# A nanobody against caspase b-like isoform X2

The target was caspase b-like isoform X2 from Osmeridae, or possibly one domain of it.

Target sequence: MATFKLLKILEGLELKELKEFQWHLCQGADSFEAIPRGRMERLDRQDTVDLMVRKWPENAKAVTLEILRKMDQNGLAERLVVQSRA

Starting nanobody, numbered sequentially: EVQLVESGGGLVQPGGSLRLSCAASGRTDGVSFVGWYRQAPGKGRELVAGIFIRLRDIGYADSVKGRFTISRDNAKNTLYLQMNSLRPEDTAVYYCAFKISRESVPPDEPSQYWGQGTLVTVSS

Structure prediction before any mutation:
């Protein structure tokens, strides 16, 4: 699991964009269960990656990609796809 | 509260090796991440190597992969960075960092702690 690479991806988000990313984690989707908003409060990028990988050991990358695409962060999404093929 | 002291920096020829140490003291329960960052003159601080402790995952920046190795000695509460095949572009102040999960830290306390830094200069 490439937790370090997920952290580097989230480091590419400005603070406002990080909060939008976290908002999507709290909403959930058909593909992943929502994270309670209380757990997301005041988390930084490292905390957020740690929480995602602990919750979805096999799927944290896929969840990240889905959210990045919903946010129109296509550059970061492509970087994550390229980094993970190795 | 965590106190971190780095050591092991110095001047080294290209191709040489150094081993950095980071001794931790104080409250270290709940540490979720430990890592080495570096900051070259005029540049931002960048993560070089990290251990995501609860996840048992280790990662390296692409620029150092294969040359640097991060490790821990739990008995001594010490973090290491073995740096081999050093290059002039590795010149930087190296900082260790310990991260305690925000879930384990009161809101008014910091969750990330830094050492003072140790200078590594790679020059012929």
């Amino acid at each position: 699991m490439a937790t370090f690479k997920l952290l580097k991806i989230l480091e590419g988000l400005e603070l406002k964009e990080l909060k939008e990313f976290q908002w999507h984690l709290c909403q959930g989707a058909d593909s992943f269960e929502a994270i309670p908003r209380g757990r997301m409060e005041r988390l930084d990028r490292q905390d957020t990656v740690d929480l995602m990988v602990r919750k979805w050991p096999e799927n944290a990358k896929a969840v990240t990609l889905e959210i990045l695409r919903k946010m129109d962060q296509n550059g970061l999404a492509e970087r994550l796809v390229v980094q993970s093929r190795a | 509260e965590v106190q971190l002291v780095e050591s092991g920096g110095g001047l080294v020829q290209p191709g040489g090796s150094l081993r950095l140490s980071c001794a931790a003291s104080g409250r270290t329960d709940g540490v979720s991440f430990v890592g080495w960052y570096r900051q070259a003159p005029g540049k931002g601080r960048e993560l070089v190597a990290g251990i995501f402790i609860r996840l048992r995952d280790i990662g390296y920046a692409d620029s150092v992969k294969g040359r640097f190795t991060i490790s821990r000695d739990n008995a001594k509460n010490t973090l290491y960075l073995q740096m081999n095949s050093l290059r002039p572009e590795d010149t930087a102040v190296y900082y260790c960092a310990f991260k305690i999960s925000r879930e384990s830290v009161p809101p008014d306390e910091p969750s990330q702690y830094w050492g003072q830094g140790t200078l590594v200069t790679v020059s012929s």

Every structure, gain, loss and neutral result described here was estimated by computation rather than measured.

## Step 1: F33Y and Q112L

According to the prediction, F33Y in CDR1 and Q112L in CDR3 together made the binder better at holding the target. F33 had packed against target Q46, and Y33 also reached target L7. L112, like the glutamine before it, only grazed the target. Among other shifts, framework Y37 gained a hydrogen bond to target E11. Broader helix contact may have helped, though neither substitution could be credited alone. This design became the running best.

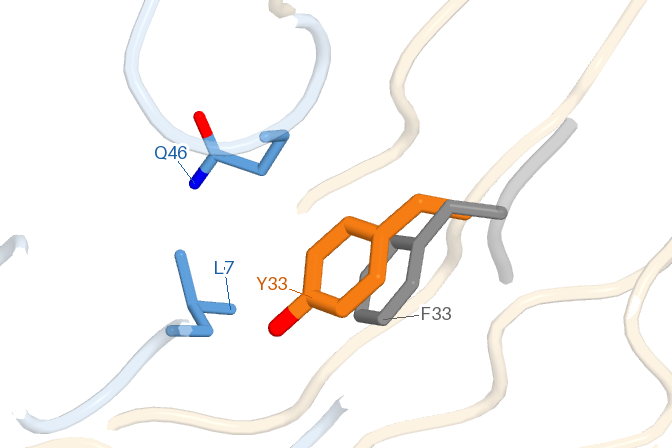
F33Y beside target L7 and Q46, with the old side chain gray, the new one orange and target residues blue. Here and below, any dashes link polar atoms that lie close in one sampled model; the text goes by what most predictions agree on, which may be fewer bonds.

## Step 2: L55V and G59I

Combining L55V and G59I, both in CDR2, was likely a major setback. L55 had rested against target T3, V53 and R54, while G59 lay at the edge of target F4. No reliable complex emerged, so the effects of shortening one residue and enlarging the other could not be separated. Both were discarded.

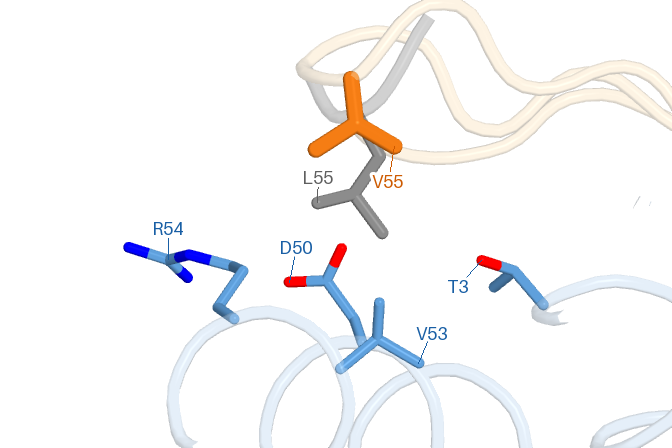
L55V laid onto the earlier pose, with target T3, D50, V53 and R54.

## Step 3: G59T

For predicted binding, G59T was strongly detrimental. The model could no longer place the binder with confidence. Glycine has no side chain and permits unusual backbone angles, so threonine may have crowded target F4 or strained CDR2. G59 stayed.

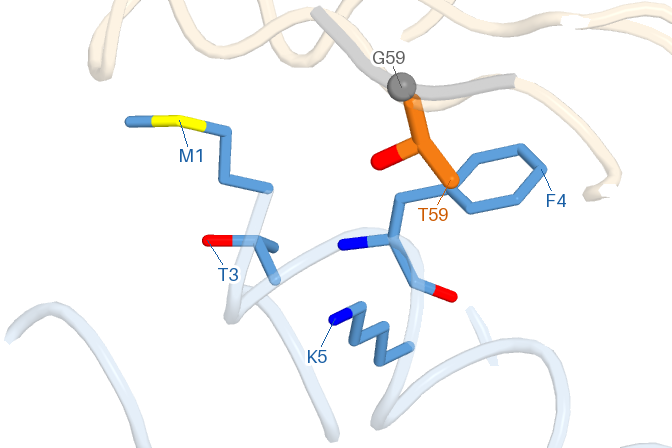
G59T laid onto the earlier pose, with target M1, T3, F4 and K5.

## Step 4: L112N

With L112N, computed affinity worsened. Leucine had only brushed target D44 and Q46. Asparagine formed a hydrogen bond to D44, but binder K99 lost its packing against Q46. An added hydrogen bond need not repay the cost of stripping water from its partners, which may have applied here. Leucine was retained.

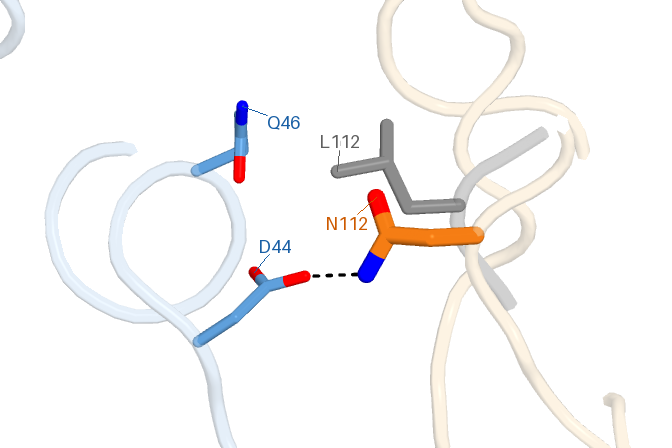
L112N with target D44 and Q46.

## Step 5: P107D

P107D in CDR3 left the binder's predicted grip about as it was. Proline had packed against R42 in a target loop, and aspartate kept that contact while adding a salt bridge. Competition from water, or the loss of proline's rigidity, may have offset the attraction. The running best was unchanged.

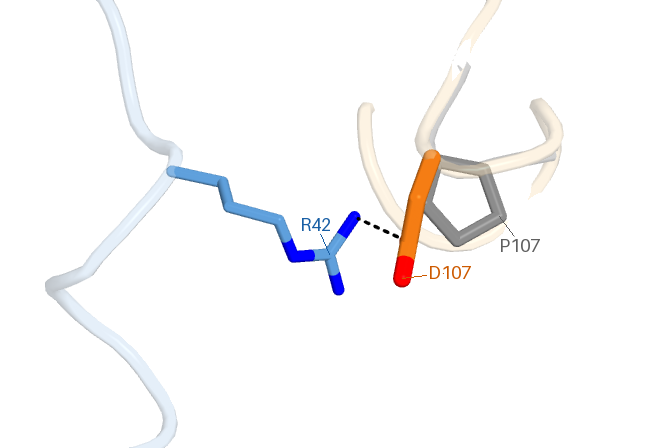
P107D with target R42.

## Step 6: G50Y and G59R

Giving CDR2 both G50Y and G59R resulted in a large predicted loss of binding. Each glycine had made only glancing contact with target F4, and the variant had no dependable binding geometry. Two bulky side chains plausibly left too little room for the target's ring. Neither was kept.

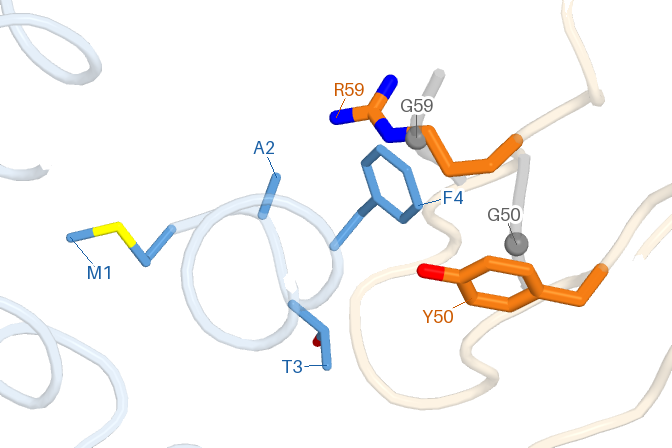
G50Y and G59R with target M1, A2, T3 and F4.

## Step 7: V34M

The prediction indicated that V34M in CDR1 made the binder better at holding the target. Neither valine nor methionine made steady contact with it. Elsewhere, binder F52 exchanged target V49 for F4, and L112 settled against target Q46. The effect was presumably indirect, perhaps through packing within the nanobody. M34 joined the running best.

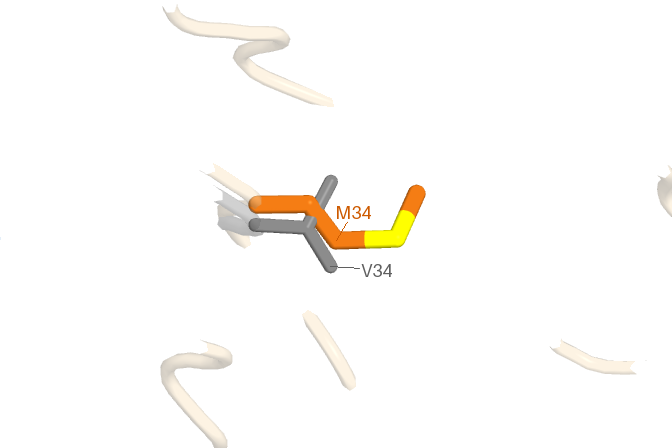
V34M, with no target residue close enough to be drawn.

## Step 8: G59L

G59L was likely a severe setback. With leucine replacing the glycine beside target F4, no credible complex was found. Since polar threonine had fared similarly, size or backbone freedom seemed to matter more than polarity. The substitution was dropped.

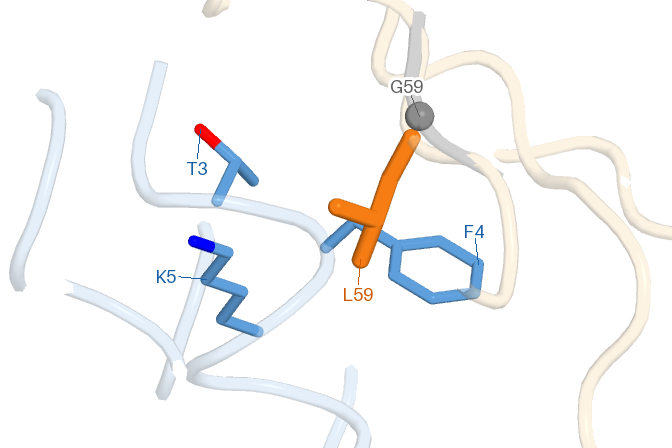
G59L laid onto the earlier pose, with target T3, F4 and K5.

## Step 9: G50A and S104A

For modelled binding, G50A in CDR2 and S104A in CDR3 were jointly beneficial. Where G50 had scarcely reached target F4, the methyl group of A50 packed against it. Position 104 had no steady target contact before or after. Filling a small hydrophobic gap was a plausible explanation, although a contribution from S104A could not be excluded. Both entered the running best.

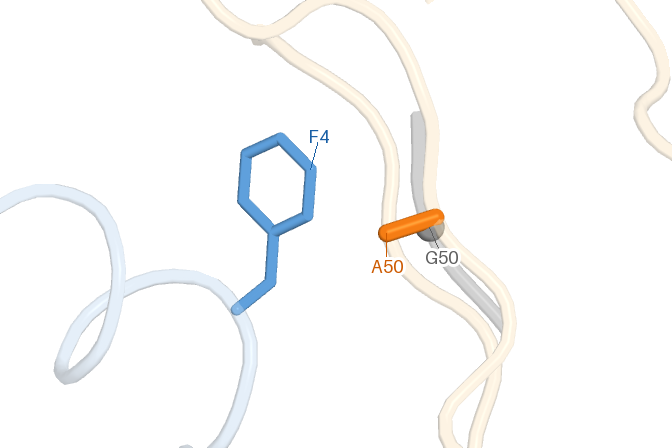
G50A with target F4.

## Step 10: G59L

When G59L was tried on the updated design, predicted affinity worsened sharply. The binder again lacked a trustworthy placement. Alanine at position 50 had apparently made the neighborhood of target F4 no more tolerant of leucine at 59, and glycine remained.

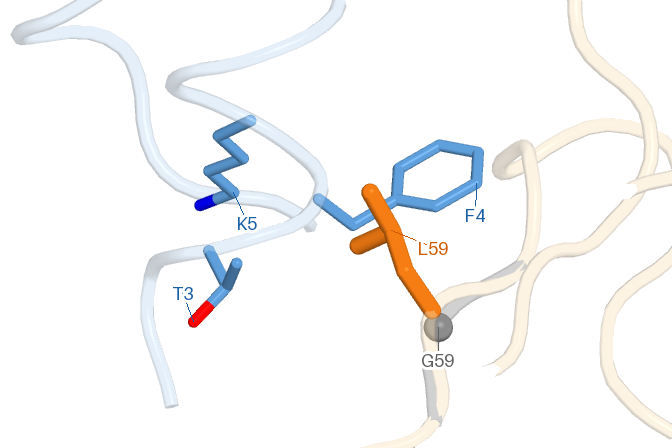
G59L laid onto the earlier pose, with target T3, F4 and K5.

## Step 11: F52W and R102K

The binder was altered by F52W in CDR2 and R102K in CDR3, and its predicted grip loosened greatly. W52 touched the same target residues as F52, namely T3, F4 and L7, but binder A50 lost contact with F4. K102 stayed against target R42 and L43, gaining a hydrogen bond to the R42 backbone while losing the backbone hydrogen bond with target D47. Binder P107 also lost its packing on R42. Either substitution could have disturbed the fit, and both were rejected.

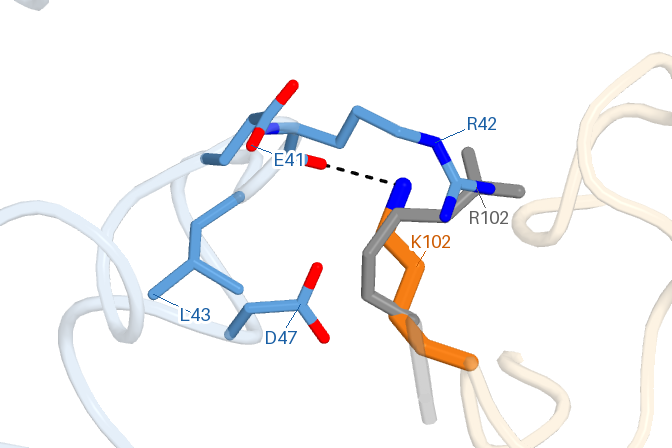
R102K with target E41, R42, L43 and D47.

## Step 12: L112Y

Taking on L112Y brought a predicted loss of binding. Leucine had packed against target Q46, and tyrosine covered D44 as well. However, binder Y37 lost its hydrogen bond to Q46, and binder K65 approached the similarly charged target K5. The larger ring may have shifted the interface unfavorably, so L112 stayed.

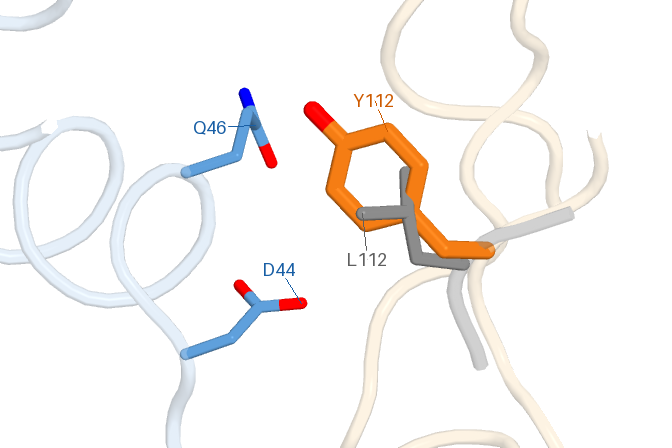
L112Y with target D44 and Q46.

## Step 13: P107V and S111D

According to the model, P107V and S111D in CDR3 made the binder far worse at holding the target. Valine kept little of proline's contact with target R42. S111 had skirted target D44 and D47, and aspartate put a negative charge beside both. Binder R102 lost its backbone hydrogen bond with D47, and L112 its packing on Q46. Repulsion was a reasonable suspect, though it was not tested separately. The pair was set aside.

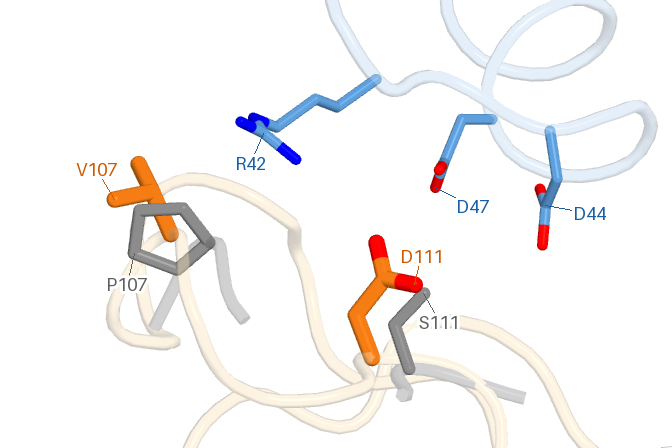
S111D and P107V with target R42, D44 and D47.

## Step 14: F52N and L55M

Pairing F52N with L55M in CDR2 was likely a large setback. N52 traded the ring's packing against target T3, F4 and L7 for hydrogen bonds to T3 and D50. M55 preserved leucine's contacts, while binder R102 lost those with target L43 and D47. The pattern suggested that polar bonds could not replace hydrophobic cover, although methionine may have contributed. Neither was adopted.

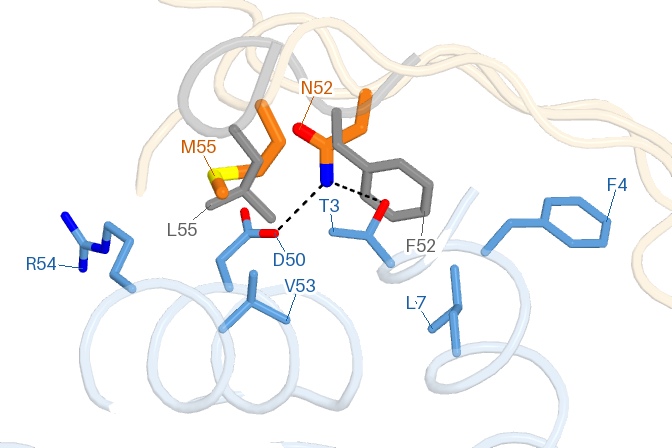
L55M and F52N with target T3, F4, L7, D50, V53 and R54.

## Step 15: L55Y and K99R

For computed binding, L55Y in CDR2 with K99R in CDR3 was highly detrimental. L55 had fitted against target T3, V53 and R54, and K99 had formed salt bridges with target D44 and D47. Arginine preserved the charge, but both replacements were bulkier, and no convincing complex resulted. The cause remained unresolved, and the running best stood.

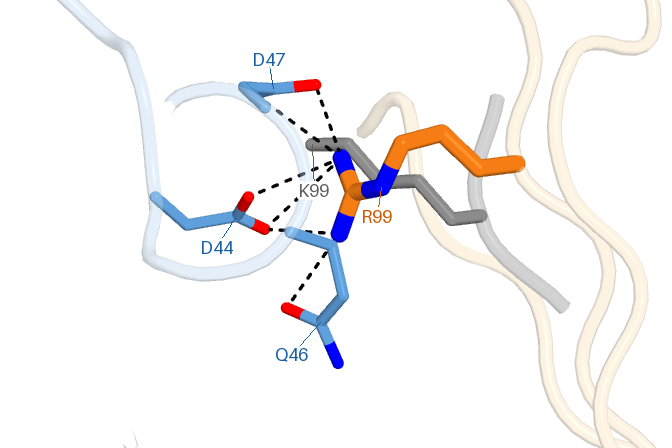
K99R with target D44, Q46 and D47.

## Step 16: G59I

With G59I alone, expected affinity worsened drastically. Replacing the glycine next to target F4 again left the binding geometry uncertain, consistent with crowding or backbone strain. It also suggested that G59I could have accounted for step 2 without L55V. G59 was retained.

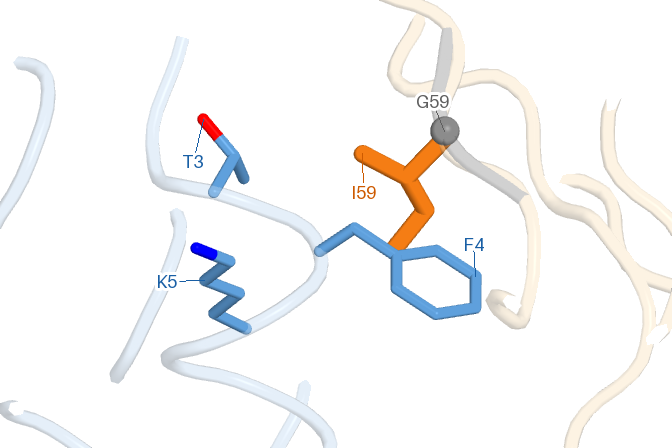
G59I laid onto the earlier pose, with target T3, F4 and K5.

## What the predictions favored

The best design came from step 9 and carried F33Y, V34M, G50A, S104A and Q112L. It had a confidently modelled interface and was predicted to bind far better than the starting nanobody.

Final sequence: EVQLVESGGGLVQPGGSLRLSCAASGRTDGVSYMGWYRQAPGKGRELVAAIFIRLRDIGYADSVKGRFTISRDNAKNTLYLQMNSLRPEDTAVYYCAFKISREAVPPDEPSLYWGQGTLVTVSS

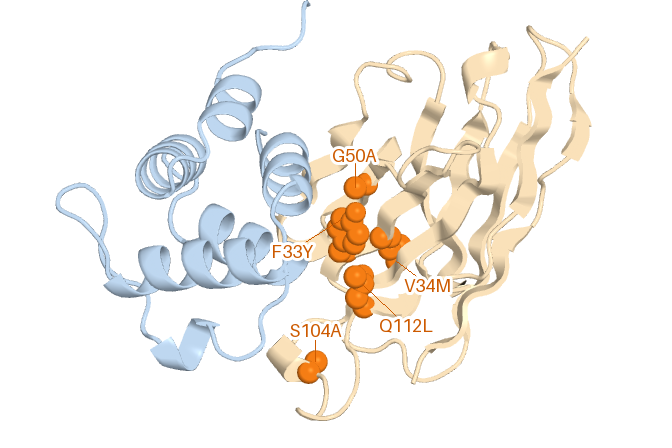
The final complex, with the target pale blue, the binder pale orange and side chains that differ from the start shown as orange spheres.

The predictions favored closely fitted hydrophobic cover for the target's first helix. Binder L47 and F52 covered F4 and L7, supported by a small alanine at 50 and tyrosine at 33, while L55 bridged target T3, V53 and R54. Methionine at 34 appeared to help indirectly.

Around this patch, the favored design supplied complementary polar groups. Binder K99 paired with target D44 and D47, binder R54 with target D50, and binder Y37 and D57 hydrogen-bonded to target E11/Q46 and T3, respectively. Binder R102 and P107 lay against target R42, and leucine suited position 112, beside target Q46, better than asparagine or tyrosine.

The clearest thing to avoid was replacing binder G59. Paired substitutions also cautioned, less conclusively, against bulk at 50, loss of phenylalanine at 52, changes to L55, K99 or R102, and negative charge at 111. An extra hydrogen bond or salt bridge did not by itself ensure better predicted binding.